The target is the organic solvent tolerance-like N-terminal domain-containing protein from Enterobacterales.

Target sequence: MKSWLLPLLLLAPLCSQAASTPKEIKARFSQFKVGDKTICLDDVTYANNSKMKVIENGFVVSKRKNVLVYQSNSLFLLGNDVTVNIKAVIESKAGKTGFSNQFKQAMIRVDGMDDPTRASEKAKIIQSFEEVISDKNNETPYSSVALTDKGYIITQMESHSTTISECYVTPYKKVETRQ

Starting minibinder: SFVLNILKNLSAEVIAAVKGNQYGKDETRKALNRLYERFSKSDDEDSKFFLEMIKSALEAIEIAEQ

The predicted pose of the binder on its target:
Amino acid sequence: MKSWLLPLLLLAPLCSQAASTPKEIKARFSQFKVGDKTICLDDVTYANNSKMKVIENGFVVSKRKNVLVYQSNSLFLLGNDVTVNIKAVIESKAGKTGFSNQFKQAMIRVDGMDDPTRASEKAKIIQSFEEVISDKNNETPYSSVALTDKGYIITQMESHSTTISECYVTPYKKVETRQ
Amino acid sequence: SFVLNILKNLSAEVIAAVKGNQYGKDETRKALNRLYERFSKSDDEDSKFFLEMIKSALEAIEIAEQ
Repeated sequence: MKSWLLPLLLLAPLCSQAASTPKEIKARFSQFKVGDKTICLDDVTYANNSKMKVIENGFVVSKRKNVLVYQSNSLFLLGNDVTVNIKAVIESKAGKTGFSNQFKQAMIRVDGMDDPTRASEKAKIIQSFEEVISDKNNETPYSSVALTDKGYIITQMESHSTTISECYVTPYKKVETRQ
Repeated sequence: SFVLNILKNLSAEVIAAVKGNQYGKDETRKALNRLYERFSKSDDEDSKFFLEMIKSALEAIEIAEQ
């Protein structure tokens, strides 16, 4: 019984890494500087048990009060060597309940689907990502975010998918406590 | 970044195209290495761009394993 209860009790309240408050999350957001990088490893599991891995790289290009603009380069691994690569400029704004995200520029590249018999499938994939990129209701709730010593984790459970995004913030030089 | 999650609203068409069955960091590294070998045989600019993305992804996995 001990180990099961320990993670639940220690991680839920002020497990400072797992149960972060909106104020703490906004404070960490305010610490981003131009030139900072993020790397995220995303595990997506769909209701049919298929799995997609995504690697996201971000580079902060400007920062204001509650607004971060960054360059994003994301690689989606769909399986069978099919990939989607998205390069974008993203504006993220810290709001009351979460971060709102808006794509300012985006380019989509699909690889591994060049067989002409797959042209319709490829076009539908591109269209799906274009719709996500155009979605003006793209919010990451603070309740989905857990701060870690190297960055943060985002967990989103939807009706047909579960996403765990494990993110690391650079300059990746571990800022050891000087104690 | 804290804030980007572009994954939550992918359509049924993307879901149907997803053919992965299990992606741990080792399987992800293997898939990336296969992609690297495939694109390294070409010398065009599109292949060079994609190889840089693959290298960045492999670096992210190494950081995650620390």

All structures and outcomes described here are computed predictions, untested by experiment.

## Step 1: p.Phe50Leu and p.Ile61Phe

Binder Phe50 rests against target Asn85, while Ile61 grazes target Leu41. According to the prediction, the variant holds the target about as well as the parent, meaning the best design so far. Leu50 adds target Arg109 and Phe61 settles against Leu41, but neither mutation is kept.

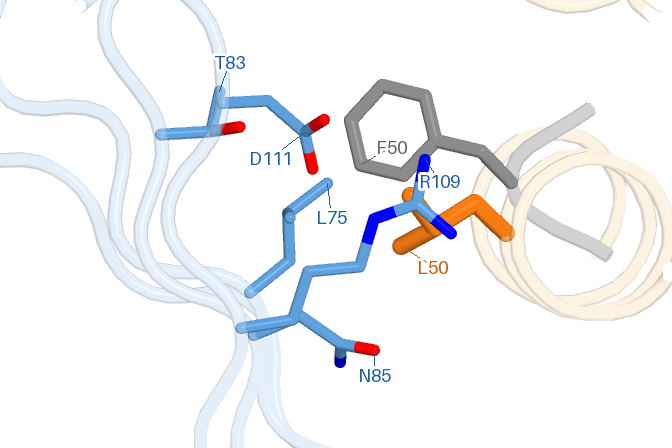
p.Phe50Leu near target Asn85 and Arg109, with the old side chain gray, the new one orange and target residues blue. Throughout, dashed lines are the polar contacts of just the one model drawn; the text follows the consensus of the predictions, so the two can differ.

## Step 2: p.Phe2Val and p.Ala57Leu

Binder Phe2 nestles among target Phe29, Phe32, Phe99, Leu147 and Tyr152; Ala57 meets target Ile55. The variant shows a predicted loss in affinity and is discarded. Its placement is unreliable, so lost aromatic packing or crowding at position 57 remains conjecture.

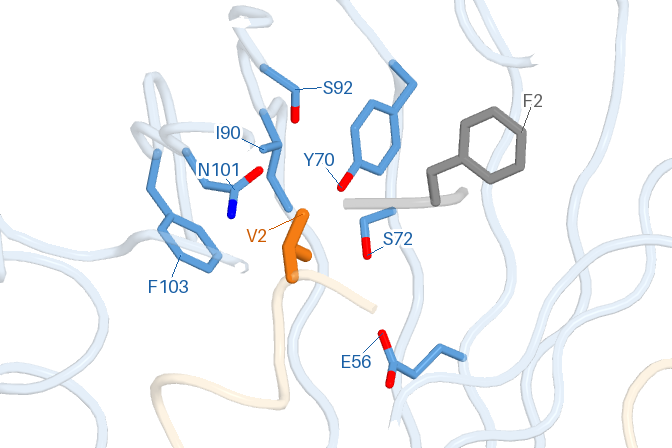
p.Phe2Val, overlaid on the parent's pose, near target Tyr70 and Ile90.

## Step 3: p.Leu35Ala and p.Ser56Asp

Binder Leu35 touches target Thr83, and Ser56 brushes target Asn57. After both mutations, computed affinity is about the same, and the parent stays. Ala35 loses its contact and Asp56 remains peripheral, suggesting that neither position contributes much.

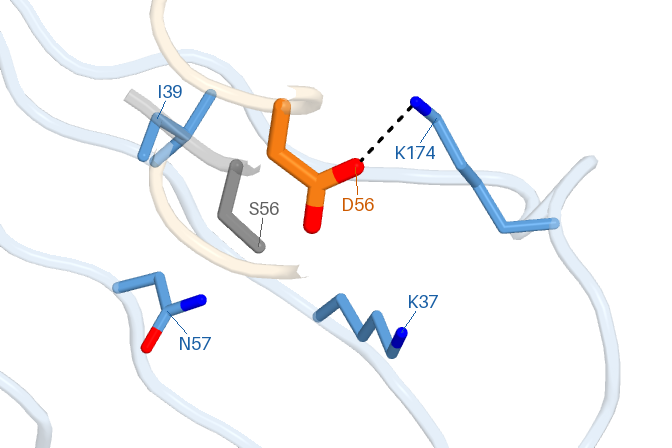
p.Ser56Asp beside target Lys37, Ile39 and Asn57.

## Step 4: p.Arg34Asn and p.Phe50Gly

Binder Arg34 forms a salt bridge with target Asp81, and Phe50 meets target Asn85. Set against the parent, the variant is expected to bind about equally and is not adopted. Neither replacement makes a lasting contact, so both original interactions appear dispensable.

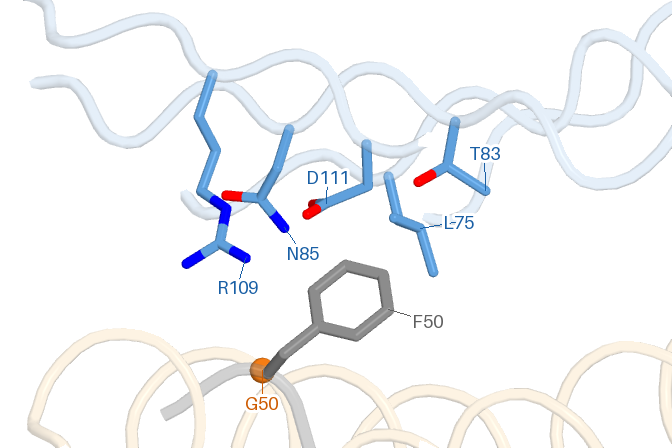
p.Phe50Gly opposite target Leu75 and Asn85.

## Step 5: p.Ser1Phe and p.Leu4Met

Binder Ser1 contacts target Tyr70 and Tyr152, while Leu4 touches target Phe103. The computed verdict is inconsequential, leaving the parent in place. Phe1 reaches target Phe29 and Phe32, and Met4 finds target Phe76, but binder Val3 loses packing, perhaps offsetting these additions.

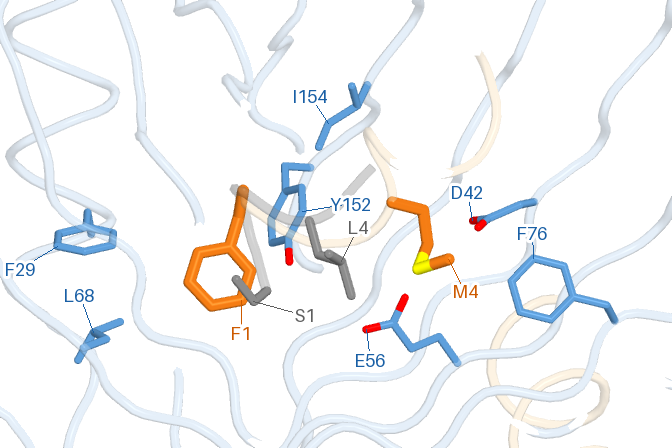
p.Ser1Phe and p.Leu4Met near target Phe29, Phe76 and Tyr152, with the parent overlaid on the new pose.

## Step 6: p.Asn5Asp and p.Ala60Lys

Binder Asn5 hydrogen-bonds to target Gln156, and Ala60 lies against target Ile39. When these mutations enter the parent, predicted binding weakens, so both are dropped. Asp5 moves to target Asn138 and Lys60 to target Tyr168. The lost hydrogen bond or a charge beside nonpolar surface could be responsible.

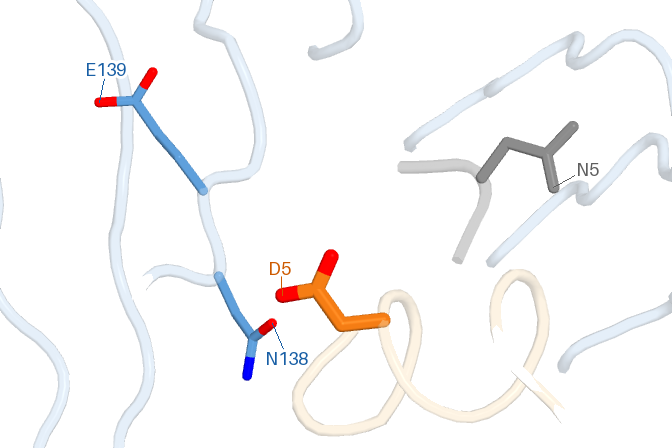
p.Asn5Asp near target Asn138 and Glu139, with the parent overlaid on the new pose.

## Step 7: p.Lys8Glu and p.Phe49Asp

Binder Lys8 lies against target Glu158, and Phe49 against target Lys87. According to the prediction, these mutations make the binder better at holding the target, and the variant becomes the parent. Glu8 hydrogen-bonds to the target backbone from Ser159 to Ser161 and to the Ser161 side chain, plausibly outweighing repulsion from Glu158. Asp49 only skims Lys87, although their charges are complementary. Neither mutation can be credited alone.

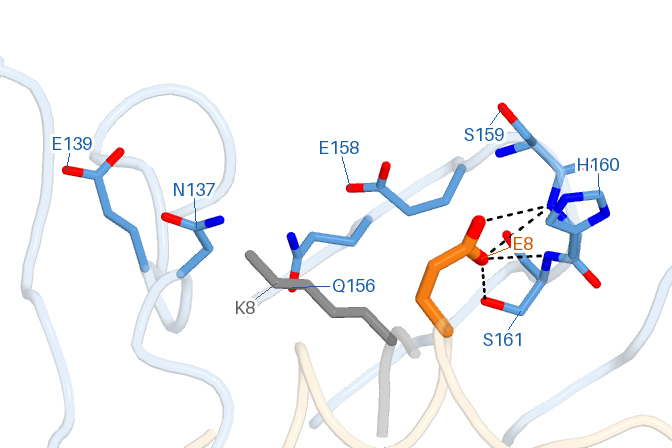
p.Lys8Glu beside target Glu158, Ser159, His160 and Ser161.

## Step 8: p.Leu7Ala

In the binder's first helix, Leu7 contacts target Val44, Phe76 and Thr163. The variant shows essentially no change in predicted affinity and is set aside. Ala7 retains Val44 and a backbone hydrogen bond to target Tyr46, so the longer side chain seems unnecessary.

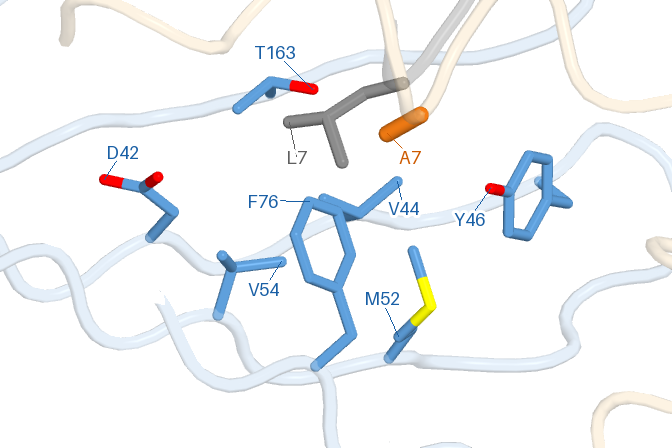
p.Leu7Ala near target Val44, Tyr46 and Phe76.

## Step 9: p.Arg34Tyr and p.Asp46Trp

Binder Arg34 pairs with target Asp81; Asp46 scarcely reaches target Lys87 and Arg109. After these mutations, modelled affinity is much the same, and the parent stands. Tyr34 leans on Asp81, while Trp46 covers target Asn85, Lys87, Met107 and Arg109. Packing lost farther along the binder's fourth helix may cancel any benefit.

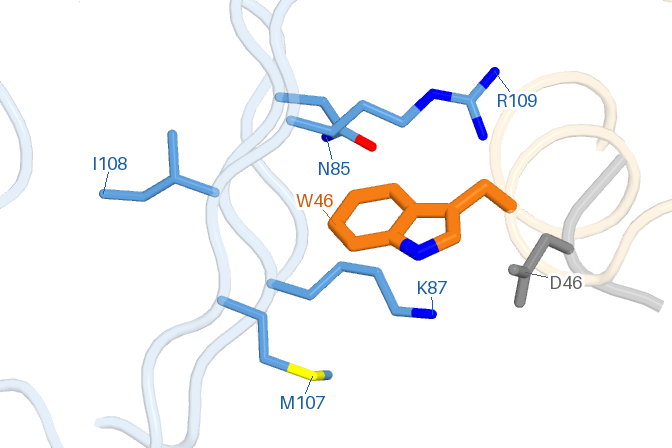
p.Asp46Trp beside target Lys87, Met107 and Arg109.

## Step 10: p.Leu10Asp and p.Ala64Val

Binder Leu10 touches target Phe129, and Ala64 touches target Tyr168. Variant and parent are predicted to bind similarly, so neither mutation is retained. In a shifted pose, Asp10 hydrogen-bonds to the backbone of target His160 and Val64 adds target Leu41, apparently an even trade for the contacts lost.

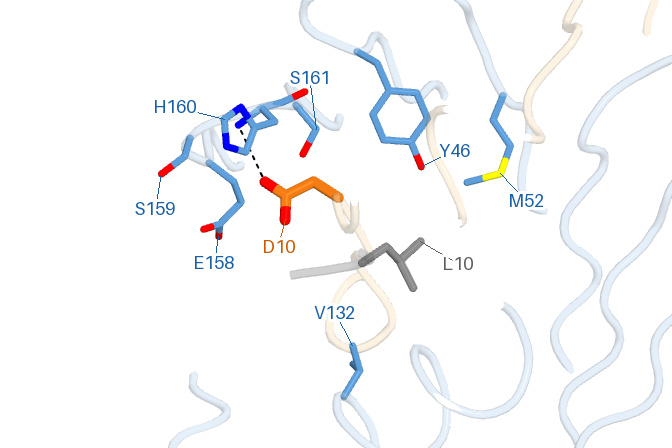
p.Leu10Asp near target Tyr46 and His160.

## Step 11: p.Ile15Ser and p.Val18Ala

Binder Ile15 rests on target Tyr46, and Val18 on target Ser50, Lys51 and Met52. The computed verdict is detrimental, and the pair is rejected. The pose shifts, with Ser15 still at Tyr46 and Ala18 now at target Leu78. Less hydrophobic bulk may anchor this segment poorly.

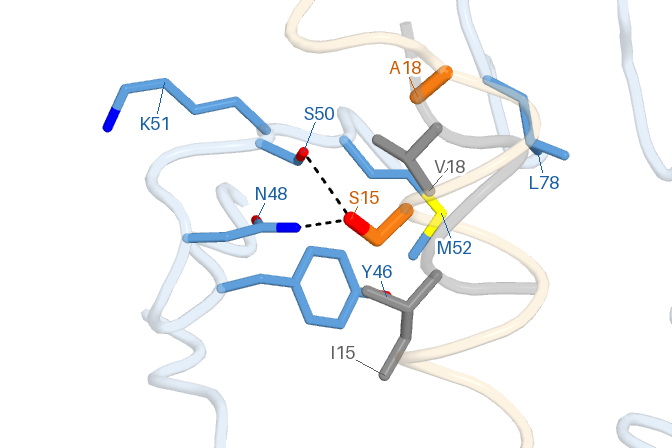
p.Ile15Ser and p.Val18Ala near target Tyr46, Met52 and Leu78.

## Step 12: p.Val18Ala and p.Met53Leu

Binder Val18 spans target Ser50 to Met52; Met53 contacts target Ile55, Asn73, Ser74 and Leu75. When both mutations are introduced, predicted binding is essentially unchanged, and the parent remains. Ala18 keeps Met52, while Leu53 meets target Asn57 and Asn73. Either both are tolerated or their effects cancel.

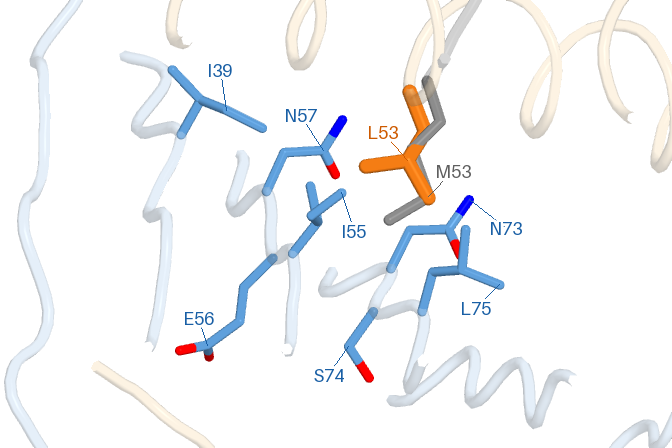
p.Met53Leu among target Ile55, Asn57 and Asn73.

## Step 13: p.Val18Tyr and p.Ala64Trp

Binder Val18 sits in a loop against target Ser50 to Met52, and Ala64 meets target Tyr168. According to the prediction, these mutations make the binder far worse at holding the target; both are discarded. Tyr18 relocates to target Leu78, Val82 and Ile125, and Trp64 to target Glu166. One or both rings probably exceed the space at the original sites.

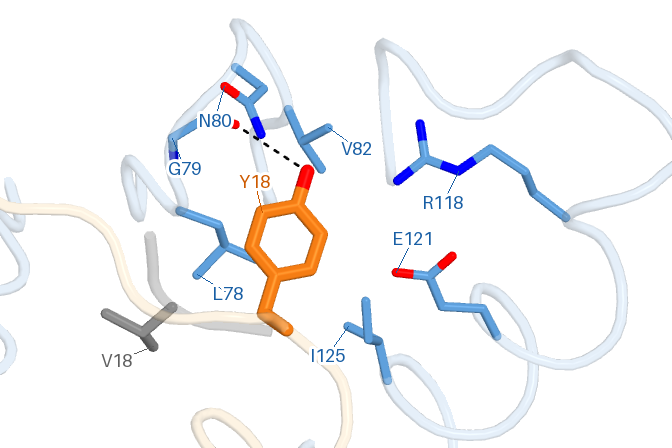
p.Val18Tyr near target Leu78, Val82 and Ile125, with the parent overlaid on the new pose.

## Step 14: p.Leu7Ala and p.Met53Leu

Binder Leu7 touches target Val44, Phe76 and Thr163, while Met53 lies across target Ile55 and Asn73 to Leu75. The variant shows a predicted gain in affinity and becomes the parent. Ala7 keeps Val44, and Leu53 fits against target Ile55, Asn57, Asn73 and Ser74. Since p.Leu7Ala alone is neutral, the branched leucine probably contributes, though it may need Ala7 to do so.

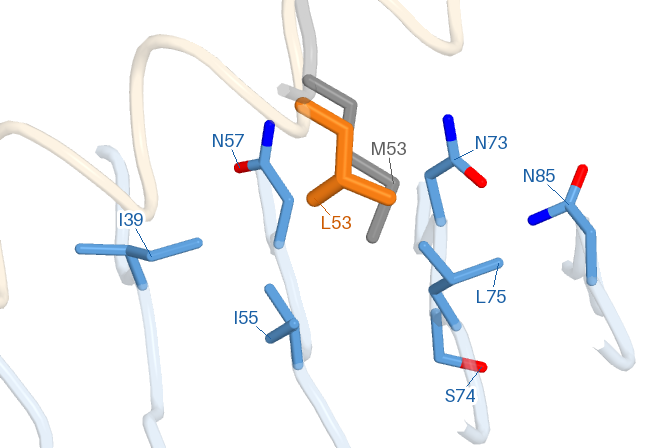
p.Met53Leu beside target Ile55, Asn57, Asn73 and Ser74.

## Step 15: p.Phe50Lys

In the binder's fourth helix, Phe50 now touches target Leu75 and Asn85. After p.Phe50Lys, computed affinity is higher, and the mutation is carried forward. Lys50 retains Asn85 and forms a salt bridge with target Asp111, despite the nearby positive charge of target Arg109. This pairing likely explains the gain, since the neutral variants carrying leucine or glycine here cannot make it.

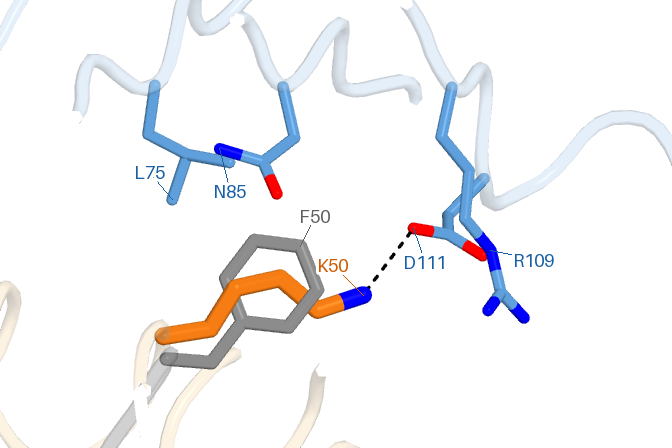
p.Phe50Lys near target Asn85, Arg109 and Asp111.

## Step 16: p.Asn5Leu and p.Ala17Leu

Binder Asn5 hydrogen-bonds to target Asn138, Glu139 and Gln156; Ala17 grazes target Leu78 and Glu121. Compared with the parent, the variant is expected to bind about equally and is not kept. Leu5 meets target Val132 and Lys136 to Asn138, and Leu17 meets target Glu121 and Ile125. New packing may compensate for the lost hydrogen bonds.

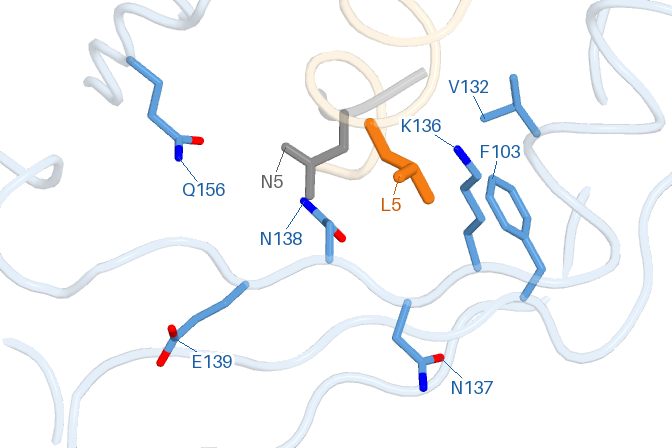
p.Asn5Leu near target Val132, Asn138 and Gln156.

## Step 17: p.Leu53Asn

Binder Leu53 lies against target Ile55 to Asn57, Asn73 and Ser74. The computed verdict is detrimental, so leucine stays. Asn53 abandons this patch to hydrogen-bond with target Asn85. Because the two side chains are similar in size, the loss points to a need for nonpolar packing.

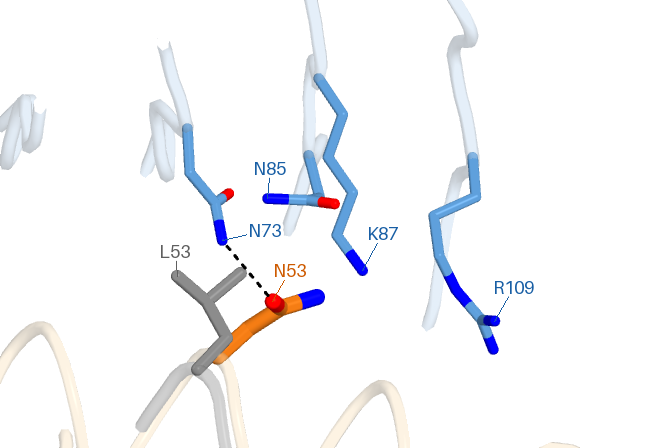
p.Leu53Asn near target Asn73 and Asn85, with the parent overlaid on the new pose.

## Step 18: p.Leu4Phe and p.Ile15Phe

Binder Leu4 contacts target Ile154 and Ser165, and Ile15 contacts target Tyr46. When both phenylalanines enter the parent, predicted binding weakens, and neither is kept. Phe15 stays on Tyr46, but Phe4 moves to target Glu139, Gln156 and Thr163, and the binder's first three residues lose contacts. The added bulk may displace the N-terminus.

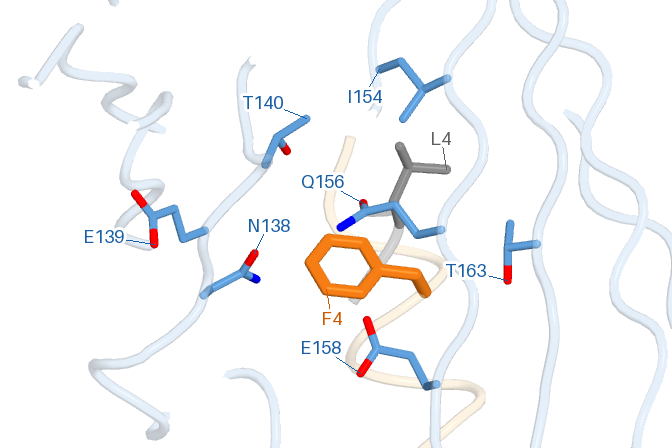
p.Leu4Phe near target Glu139, Ile154, Gln156 and Thr163.

## What the predictions favor

The best design, from step 15, carries p.Leu7Ala, p.Lys8Glu, p.Phe49Asp, p.Phe50Lys and p.Met53Leu, and is predicted to bind far better than the starting minibinder.

Final sequence: SFVLNIAENLSAEVIAAVKGNQYGKDETRKALNRLYERFSKSDDEDSKDKLELIKSALEAIEIAEQ

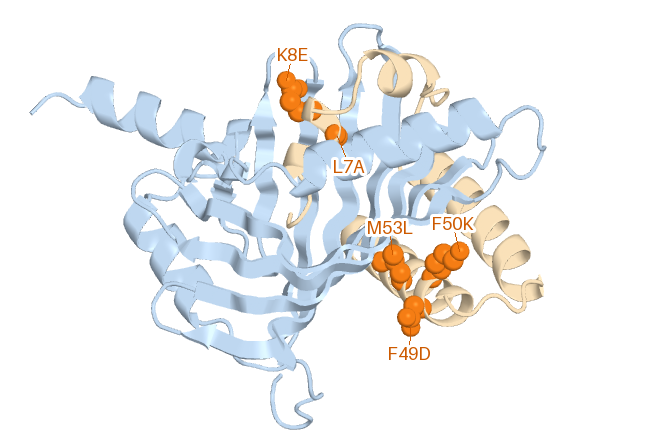
The final complex, with the target pale blue, the binder pale orange and the mutated side chains as orange spheres.

The predictions most clearly favor two features of the binder's fourth helix: nonpolar leucine at 53, against target Ile55 and Asn73, and lysine at 50, paired with target Asp111. They also favor, as a pair, glutamate at 8, hydrogen-bonding to target Ser159 through Ser161, and aspartate at 49, which ultimately forms a salt bridge with target Lys87. Alanine suffices at binder position 7.

Less certainly, because the mutations come in pairs, they favor keeping an aromatic ring at binder position 2 and medium-sized aliphatic side chains at 4, 15 and 18. They disfavor polar asparagine at 53, shrinking 15 and 18 together, combining Asp5 with Lys60, and placing large rings at 18 and 64 or at 4 and 15.